Designing a minibinder against a bacterial DNA lyase

A protein surface rich in lysine, arginine, asparagine and tyrosine poses a mixed chemical problem. A binder must complement its charges, replace the hydrogen bonds it makes to water, and find nonpolar surface to cover. Here that surface belongs to a DNA-(apurinic or apyrimidinic site) lyase from Eubacteriales, possibly a single domain of it.

The target sequence is: MIHKNIKDLDLQQIAQSGQCFRMERQNSSTFSIIAYGEYLEITQHGEDYTLSCSEREFQKLWREYLDLDTDYGEIKNSIDTEDSYLISAANYGWGIRILKQDLWEMIITFLISQNNNIPRIRNSVRRLCEAVGEKRDTKQGSAYFTFPSPEAVLEAGPEVLGSLGLGYREKYICRMAESVVEGSLDLEKLKKADYESAHKELMLQYGIGRKVADCICLFGLYHVEAFPVDTHIKKILDLHYPEGFPYLRYQGYAGVLQQYMFYYDLNQEGREKKENTISYKRGCTA

The starting binder, 63 residues long, is: QEDYDFDNLDDAIAFLDMVLNNPDEWSIFSPGMDVDDVKENLEDMEPDDLKAYAEELYSDLYE

Predicted starting complex, target first:
Amino acid sequence: MIHKNIKDLDLQQIAQSGQCFRMERQNSSTFSIIAYGEYLEITQHGEDYTLSCSEREFQKLWREYLDLDTDYGEIKNSIDTEDSYLISAANYGWGIRILKQDLWEMIITFLISQNNNIPRIRNSVRRLCEAVGEKRDTKQGSAYFTFPSPEAVLEAGPEVLGSLGLGYREKYICRMAESVVEGSLDLEKLKKADYESAHKELMLQYGIGRKVADCICLFGLYHVEAFPVDTHIKKILDLHYPEGFPYLRYQGYAGVLQQYMFYYDLNQEGREKKENTISYKRGCTA
Amino acid sequence: QEDYDFDNLDDAIAFLDMVLNNPDEWSIFSPGMDVDDVKENLEDMEPDDLKAYAEELYSDLYE
């Protein structure tokens, strides 16, 4: 057990921000985290935190994972004082940080995330880890499962993966594991690439579009200039930034601001629904 | 609840249209899933993926 005073951190907001799915509330003040094969319990009382790890483990893993060396107060203070929307979003999501998460885990997680909701993504990730991951014991005597390696996913194959409720995403996950194991997608090279190169390489992969590639760049590669855009974010940009979002002003941190806007809007009451006709692909038949 | 043949593209599409045009009736869209984003994504999906997704949603909602 170690004790830390940490500013600008809120585990509830991070768990609900759509960036990770292995951070779980255990009670009113305690969260569990599984990352890089390790298990952590972290208890929050204001700015005072108790972590279930050693000081050595904190310095080697959790300090970096939680992005504790980045001054998020400075990021929030850099927001244009005339931009009342973005100030409100940053105040609402005041404790969000961009976690430094494992690249392989983020690739698979965001493939699972497509056309999906947070509870189903959490459940699918849990099932995958329980079926294909390695069982380990916590220091408290309970058990957890690691995120499965690319080799483990490839070895499990369609028969095991087909039992996990992954739907149409299963084939993308299988092909991704094959690509990594066979070396056509080099994860170590990706970790060293700049944002534009990493994004381009990811979009070459079967099942990865522009938004998923940006999510992996932001959350799996820590390219904090990455700004994932879905229809939800497009509506925010159209409403509040009709002349364009000021990316140049926030060079190097735009992804943090995207997370504030995403989390803020996710927690607003009532959305207007608009009807539209969906134009489906029907193949060669008329 | 109707009977759908998810090997039939028209049935899969009929089911998807019913679910996506009535998002307030389904809990699947409330927690972090934007129905308009799903609608946009479906326009780019191949027929076999549309059938599989329709079957996935049906199973999640009714089974």

All structures and binding outcomes described here are computed predictions, not measurements.

The binder is acidic and meets the target mainly through its third and fourth helices and the neighboring loops. Each round applies mutations to the best design so far and is judged against it. Mutated residues always belong to the binder.

The first round tries D49→H/Y53→A, and predicted binding gets far worse. In helix 4, D49 forms a salt bridge with target K171, hydrogen-bonds to target Y172 and lies against target Y168. Binder Y53 rests against target N115 and Y168 and hydrogen-bonds to the N115 backbone. The variant has no reliable placement on the target. Losing the tyrosine's ring and hydroxyl is a plausible cause, though the two mutations cannot be separated.

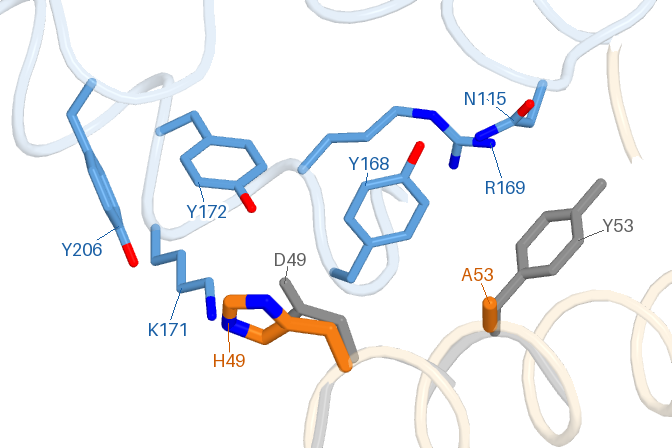
D49→H/Y53→A is laid onto the earlier pose near target N115, Y168, K171 and Y172, with old side chains gray, new ones orange and target residues blue. Here and below, any dashes link polar atoms that lie close in one sampled model; some don't hold up in repeat predictions, and the text doesn't count them.

Against the target, K39→A/E46→D makes for an essentially unchanged binder in the prediction. Alanine gives up the helix 3 contact with target I278, while the shorter acid at loop position 46 loses its salt bridge to target K281 and only grazes target K171. The binder shifts, and its D34 pairs with target K235, perhaps compensating. Neither mutation is kept.

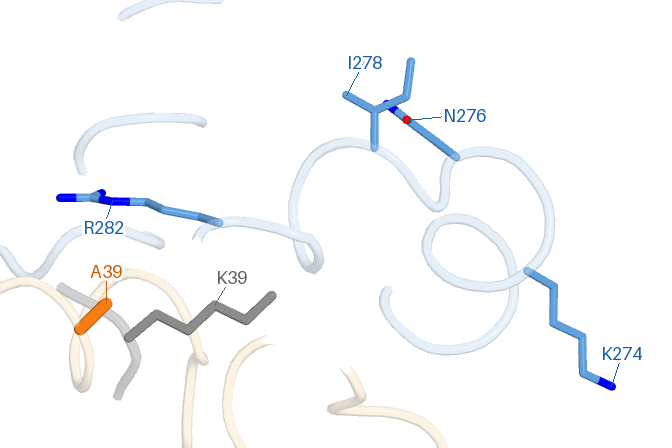
K39→A is shown with target K274, N276, I278 and R282.

Taken as a pair, M33→D/E43→T appears to disfavor binding in the model and is dropped. Loop residue M33 lies across target N115, N116 and N117, whereas aspartate reaches only N117. Threonine loses the hydrogen bond from E43 to the backbone of target S279. Binder I28 and P31 also lose their backbone hydrogen bonds to the target, suggesting that a short, charged residue at 33 unsettles this stretch.

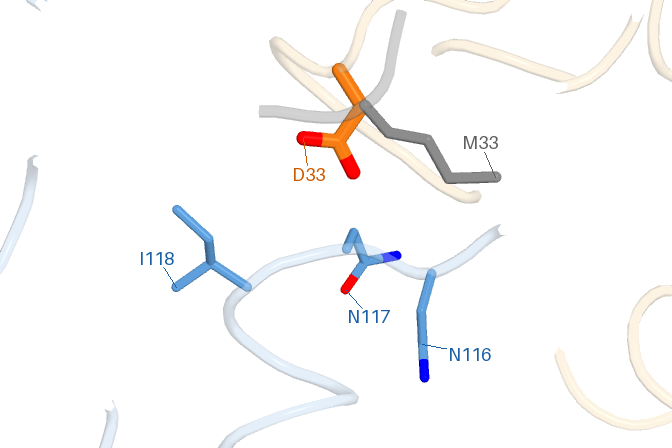
M33→D is shown near target N116, N117 and I118, with the old binder laid onto the new pose.

When it comes to I13→L/E43→Q, predicted binding stays about where it was, and the starting design stands. The contacts of I13 with target Y280 and of E43 with target S279 disappear, while the shifted binder gains others at target T231 and K171. The E43 contact thus looks dispensable, which points toward M33→D as the trouble in the previous round.

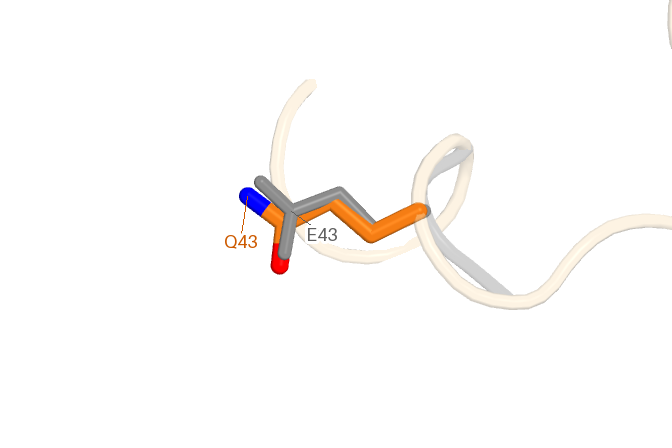
E43→Q is shown with the old binder laid onto the new pose and no target residue close enough to draw.

D17→I/D36→N makes for a binder of similar predicted strength and is not kept. Isoleucine in helix 1 cannot reproduce the hydrogen bond from D17 to target Y280. In helix 3, asparagine trades a salt bridge with target K235 for contact with target T231. A new salt bridge between binder E46 and target K171 may offset these losses.

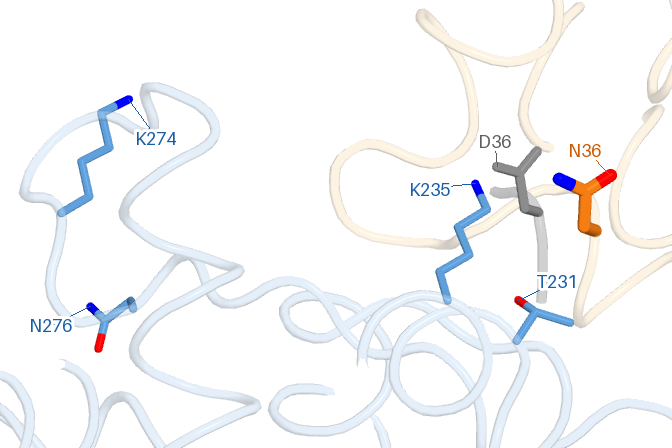
D36→N is shown with target T231, K235, K274 and N276.

Taken together, L9→I/I13→L appears binding-neutral in the model and is set aside. Both helix 1 side chains stay hydrophobic but change their branching, and they lose touch with target R282 and Y280, respectively. These contacts near the end of the target chain probably contribute little.

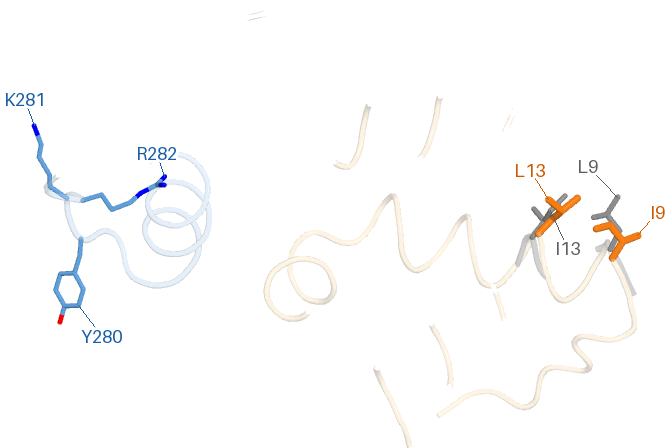
L9→I/I13→L is shown with target Y280, K281 and R282.

With N41→M/D49→N, predicted binding gets far worse, and no dependable bound arrangement emerges. In helix 3, N41 hydrogen-bonds to target N115 through an amide that methionine lacks. Asparagine at 49 removes the charge that pairs with target K171. Either change could contribute, and both are discarded.

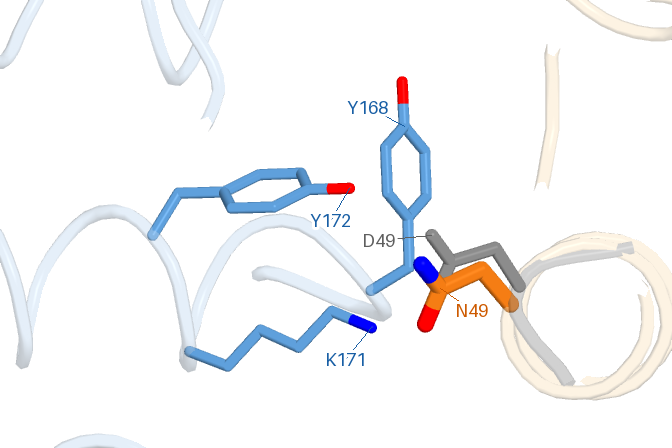
D49→N is laid onto the earlier pose beside target Y168, K171 and Y172.

E43→H/L50→P makes for a much worse predicted binder. The original residues touch target S279 and Y280, respectively, but the variant cannot be placed with confidence. Proline lacks the backbone NH that a helix needs, so it may distort helix 4. That seems a likelier cause than losing E43, whose replacement by glutamine is tolerated.

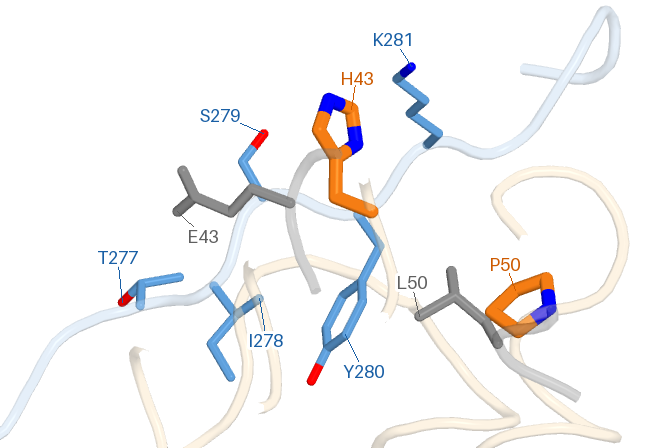
E43→H/L50→P is laid onto the earlier pose near target S279, Y280 and K281.

As a pair, D10→N/Y53→R appears to disfavor binding strongly in the model, leaving the binder's position uncertain. Asparagine removes the charge that pairs with target R282. Arginine replaces the ring seated against target N115 and Y168 with a flexible cation near target R120 and R169. Both replacements of Y53 accompany large losses, which suggests that the tyrosine matters, although neither is tested alone.

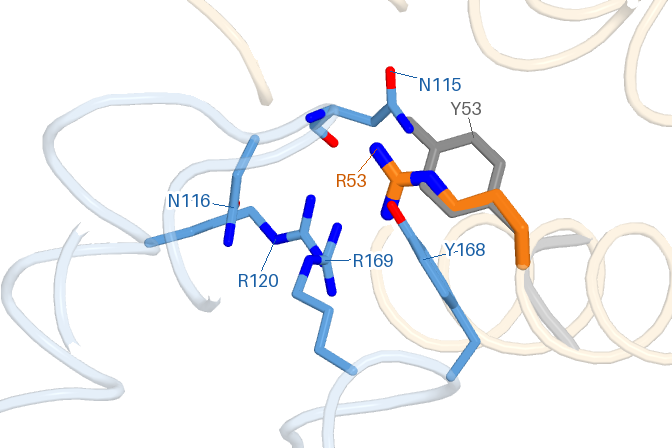
Y53→R is laid onto the earlier pose among target N115, R120, Y168 and R169.

When it comes to D37→E/D49→F, predicted binding gets better. In helix 3, glutamate preserves the hydrogen bonds to target T231 and remains near the like charge of target D230. Phenylalanine gives up the polar bonds of D49 and settles against target Y168, K171 and Y172. Tyrosine rings and a lysine's hydrocarbon stem can form a good nonpolar seat, which may explain the gain. However, binder D34 also gains a hydrogen bond to target T231, so the credit cannot be assigned. Both mutations are carried forward.

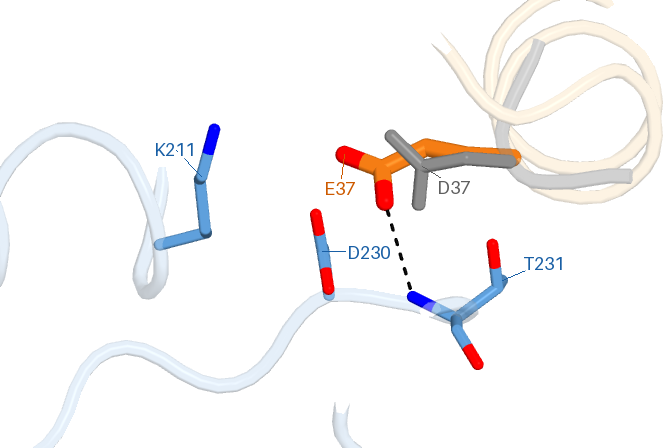
D37→E is shown with target K211, D230 and T231.

Compared with this new best design so far, M45→F/E46→Y makes for a far worse predicted binder, with no trustworthy placement. In the loop before helix 4, M45 leans on target Y168, while E46 pairs with target K281 and touches target T285. Adjacent bulky rings may fit poorly where flexible side chains sit comfortably.

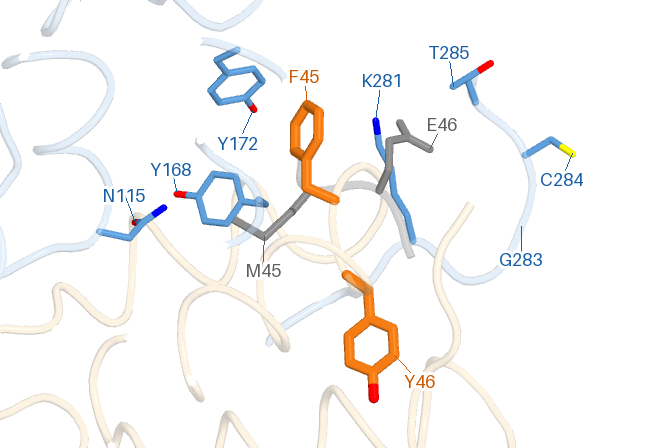
M45→F/E46→Y is laid onto the earlier pose near target Y168, Y172, K281 and T285.

Taken together, L9→K/E56→D is predicted to disfavor binding sharply, and the bound arrangement again becomes uncertain. Lysine puts a positive charge where L9 meets target R282. In helix 4, E56 forms salt bridges with target R120 and R169. Aspartate keeps the charge but is one methylene shorter and may not reach them.

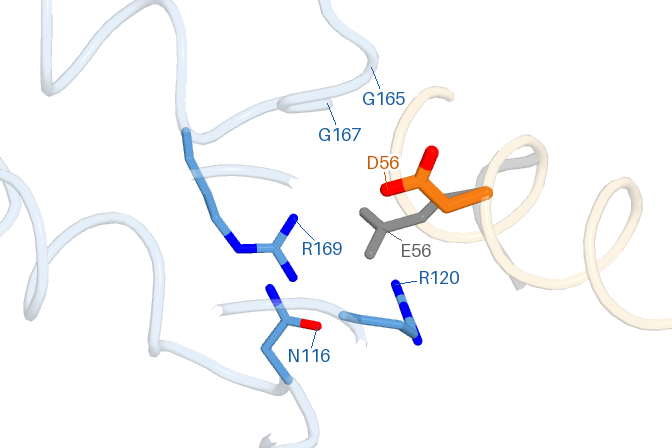
E56→D is laid onto the earlier pose near target N116, R120 and R169.

With M33→L/D60→V, predicted binding improves, and both mutations are kept. Leucine, unlike the earlier aspartate, maintains contact across target N115, N116 and N117, consistent with a need for nonpolar bulk there. At 60 in helix 4, old and new side chains alike only brush target R120. The binder shifts, its S30 hydrogen-bonds to target K273, and helix 1 loses contacts with target Y280 and R282. The contacts do not clearly explain the gain.

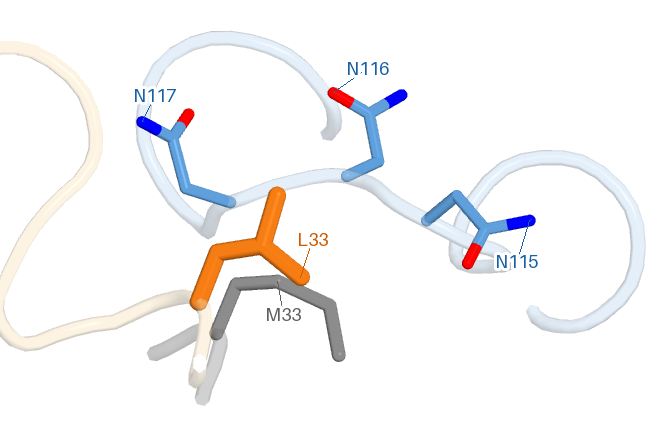
M33→L is shown with target N115, N116 and N117.

M45→L/A52→D makes for a much worse binder in the prediction, with no reliable bound position. Both sites border target Y168, which M45 rests against and A52, in helix 4, touches lightly. Leucine changes the shape of that contact, while aspartate may force a carboxylate to shed water beside the ring. This round alone cannot distinguish the two effects.

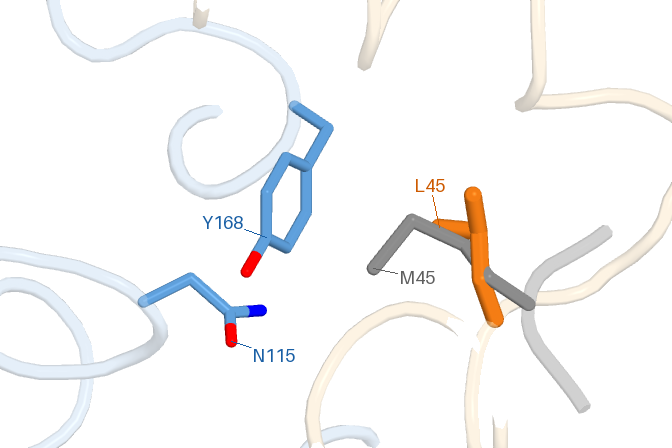
M45→L is laid onto the earlier pose beside target N115 and Y168.

As a pair, Q1→P/S27→A appears to favor binding in the model and is carried forward. Neither the N-terminal residue nor position 27 in helix 2 makes a lasting target contact, before or after. Binder S30 loses its bond to target K273, while binder P31 recovers contacts seen in the starting design, bonding backbone to backbone with target I118 and nestling against target P119. The effect is presumably indirect, perhaps through alanine's preference for helices.

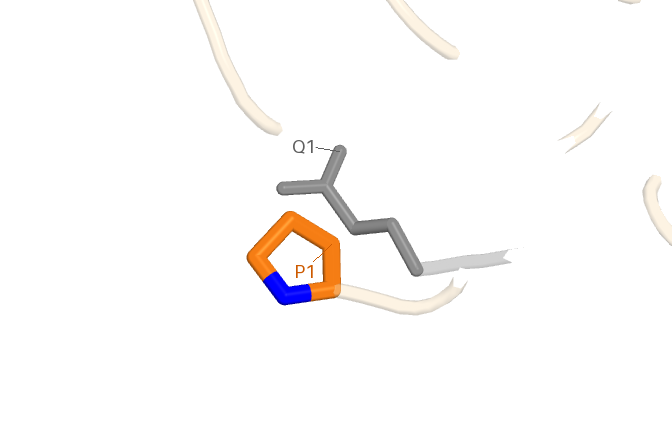
Q1→P is shown with no target residue close enough to draw.

When it comes to D3→N/M45→L, predicted binding stays about the same, and neither mutation is kept. Position 3 has no consistent target partner, and leucine preserves the contact with target Y168. Leucine is therefore tolerated at 45 here, which implicates A52→D in the earlier loss, although the surrounding sequence differs slightly.

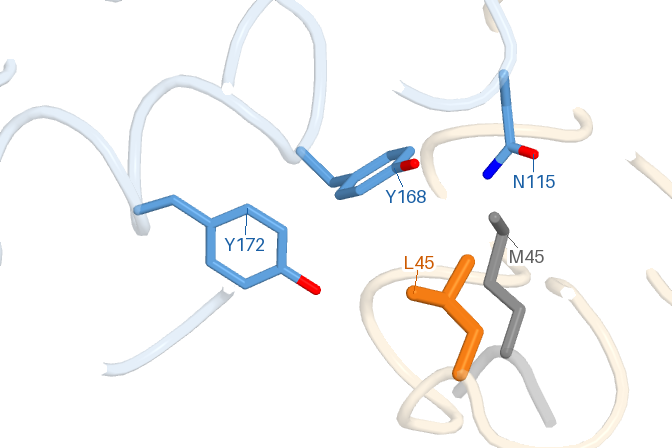
M45→L is shown with target N115, Y168 and Y172.

The best design overall carries Q1→P/S27→A/M33→L/D37→E/D49→F/D60→V. It has a confidently modelled interface and is predicted to bind far better than the starting design.

Its sequence is: PEDYDFDNLDDAIAFLDMVLNNPDEWAIFSPGLDVDEVKENLEDMEPDFLKAYAEELYSVLYE

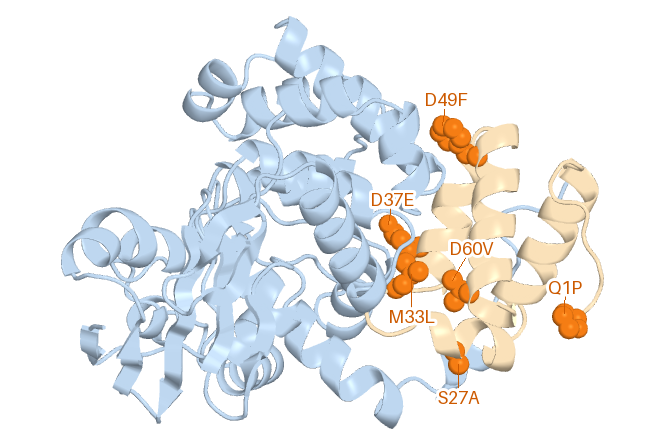
The whole final complex shows the target in pale blue and the binder in pale orange, with side chains that differ from the start as orange spheres.

For this target, the predictions favor nonpolar coverage supported by well-placed polar groups. Target N115 to N117 suit a hydrophobic side chain such as leucine at binder position 33, with binder V38 and the amide of N41 against N115, and backbone hydrogen bonds from binder F29 and P31 nearby. The patch around target Y168 suits methionine or leucine at 45, phenylalanine at 49 and tyrosine at 53, which also reaches target N115. Acidic binder residues flank this center: E56 pairs with target R120 and R169, while D34, D36 and E37 engage the region of target T231 and K235. Contacts with target I278 to R282 appear largely dispensable.

Because every mutation comes with a partner, the warnings are inferences. The predictions argue against a short acid at binder position 33, 52 or 56, replacing N41 or Y53, paired aromatic rings at 45 and 46, and proline at 50 within helix 4.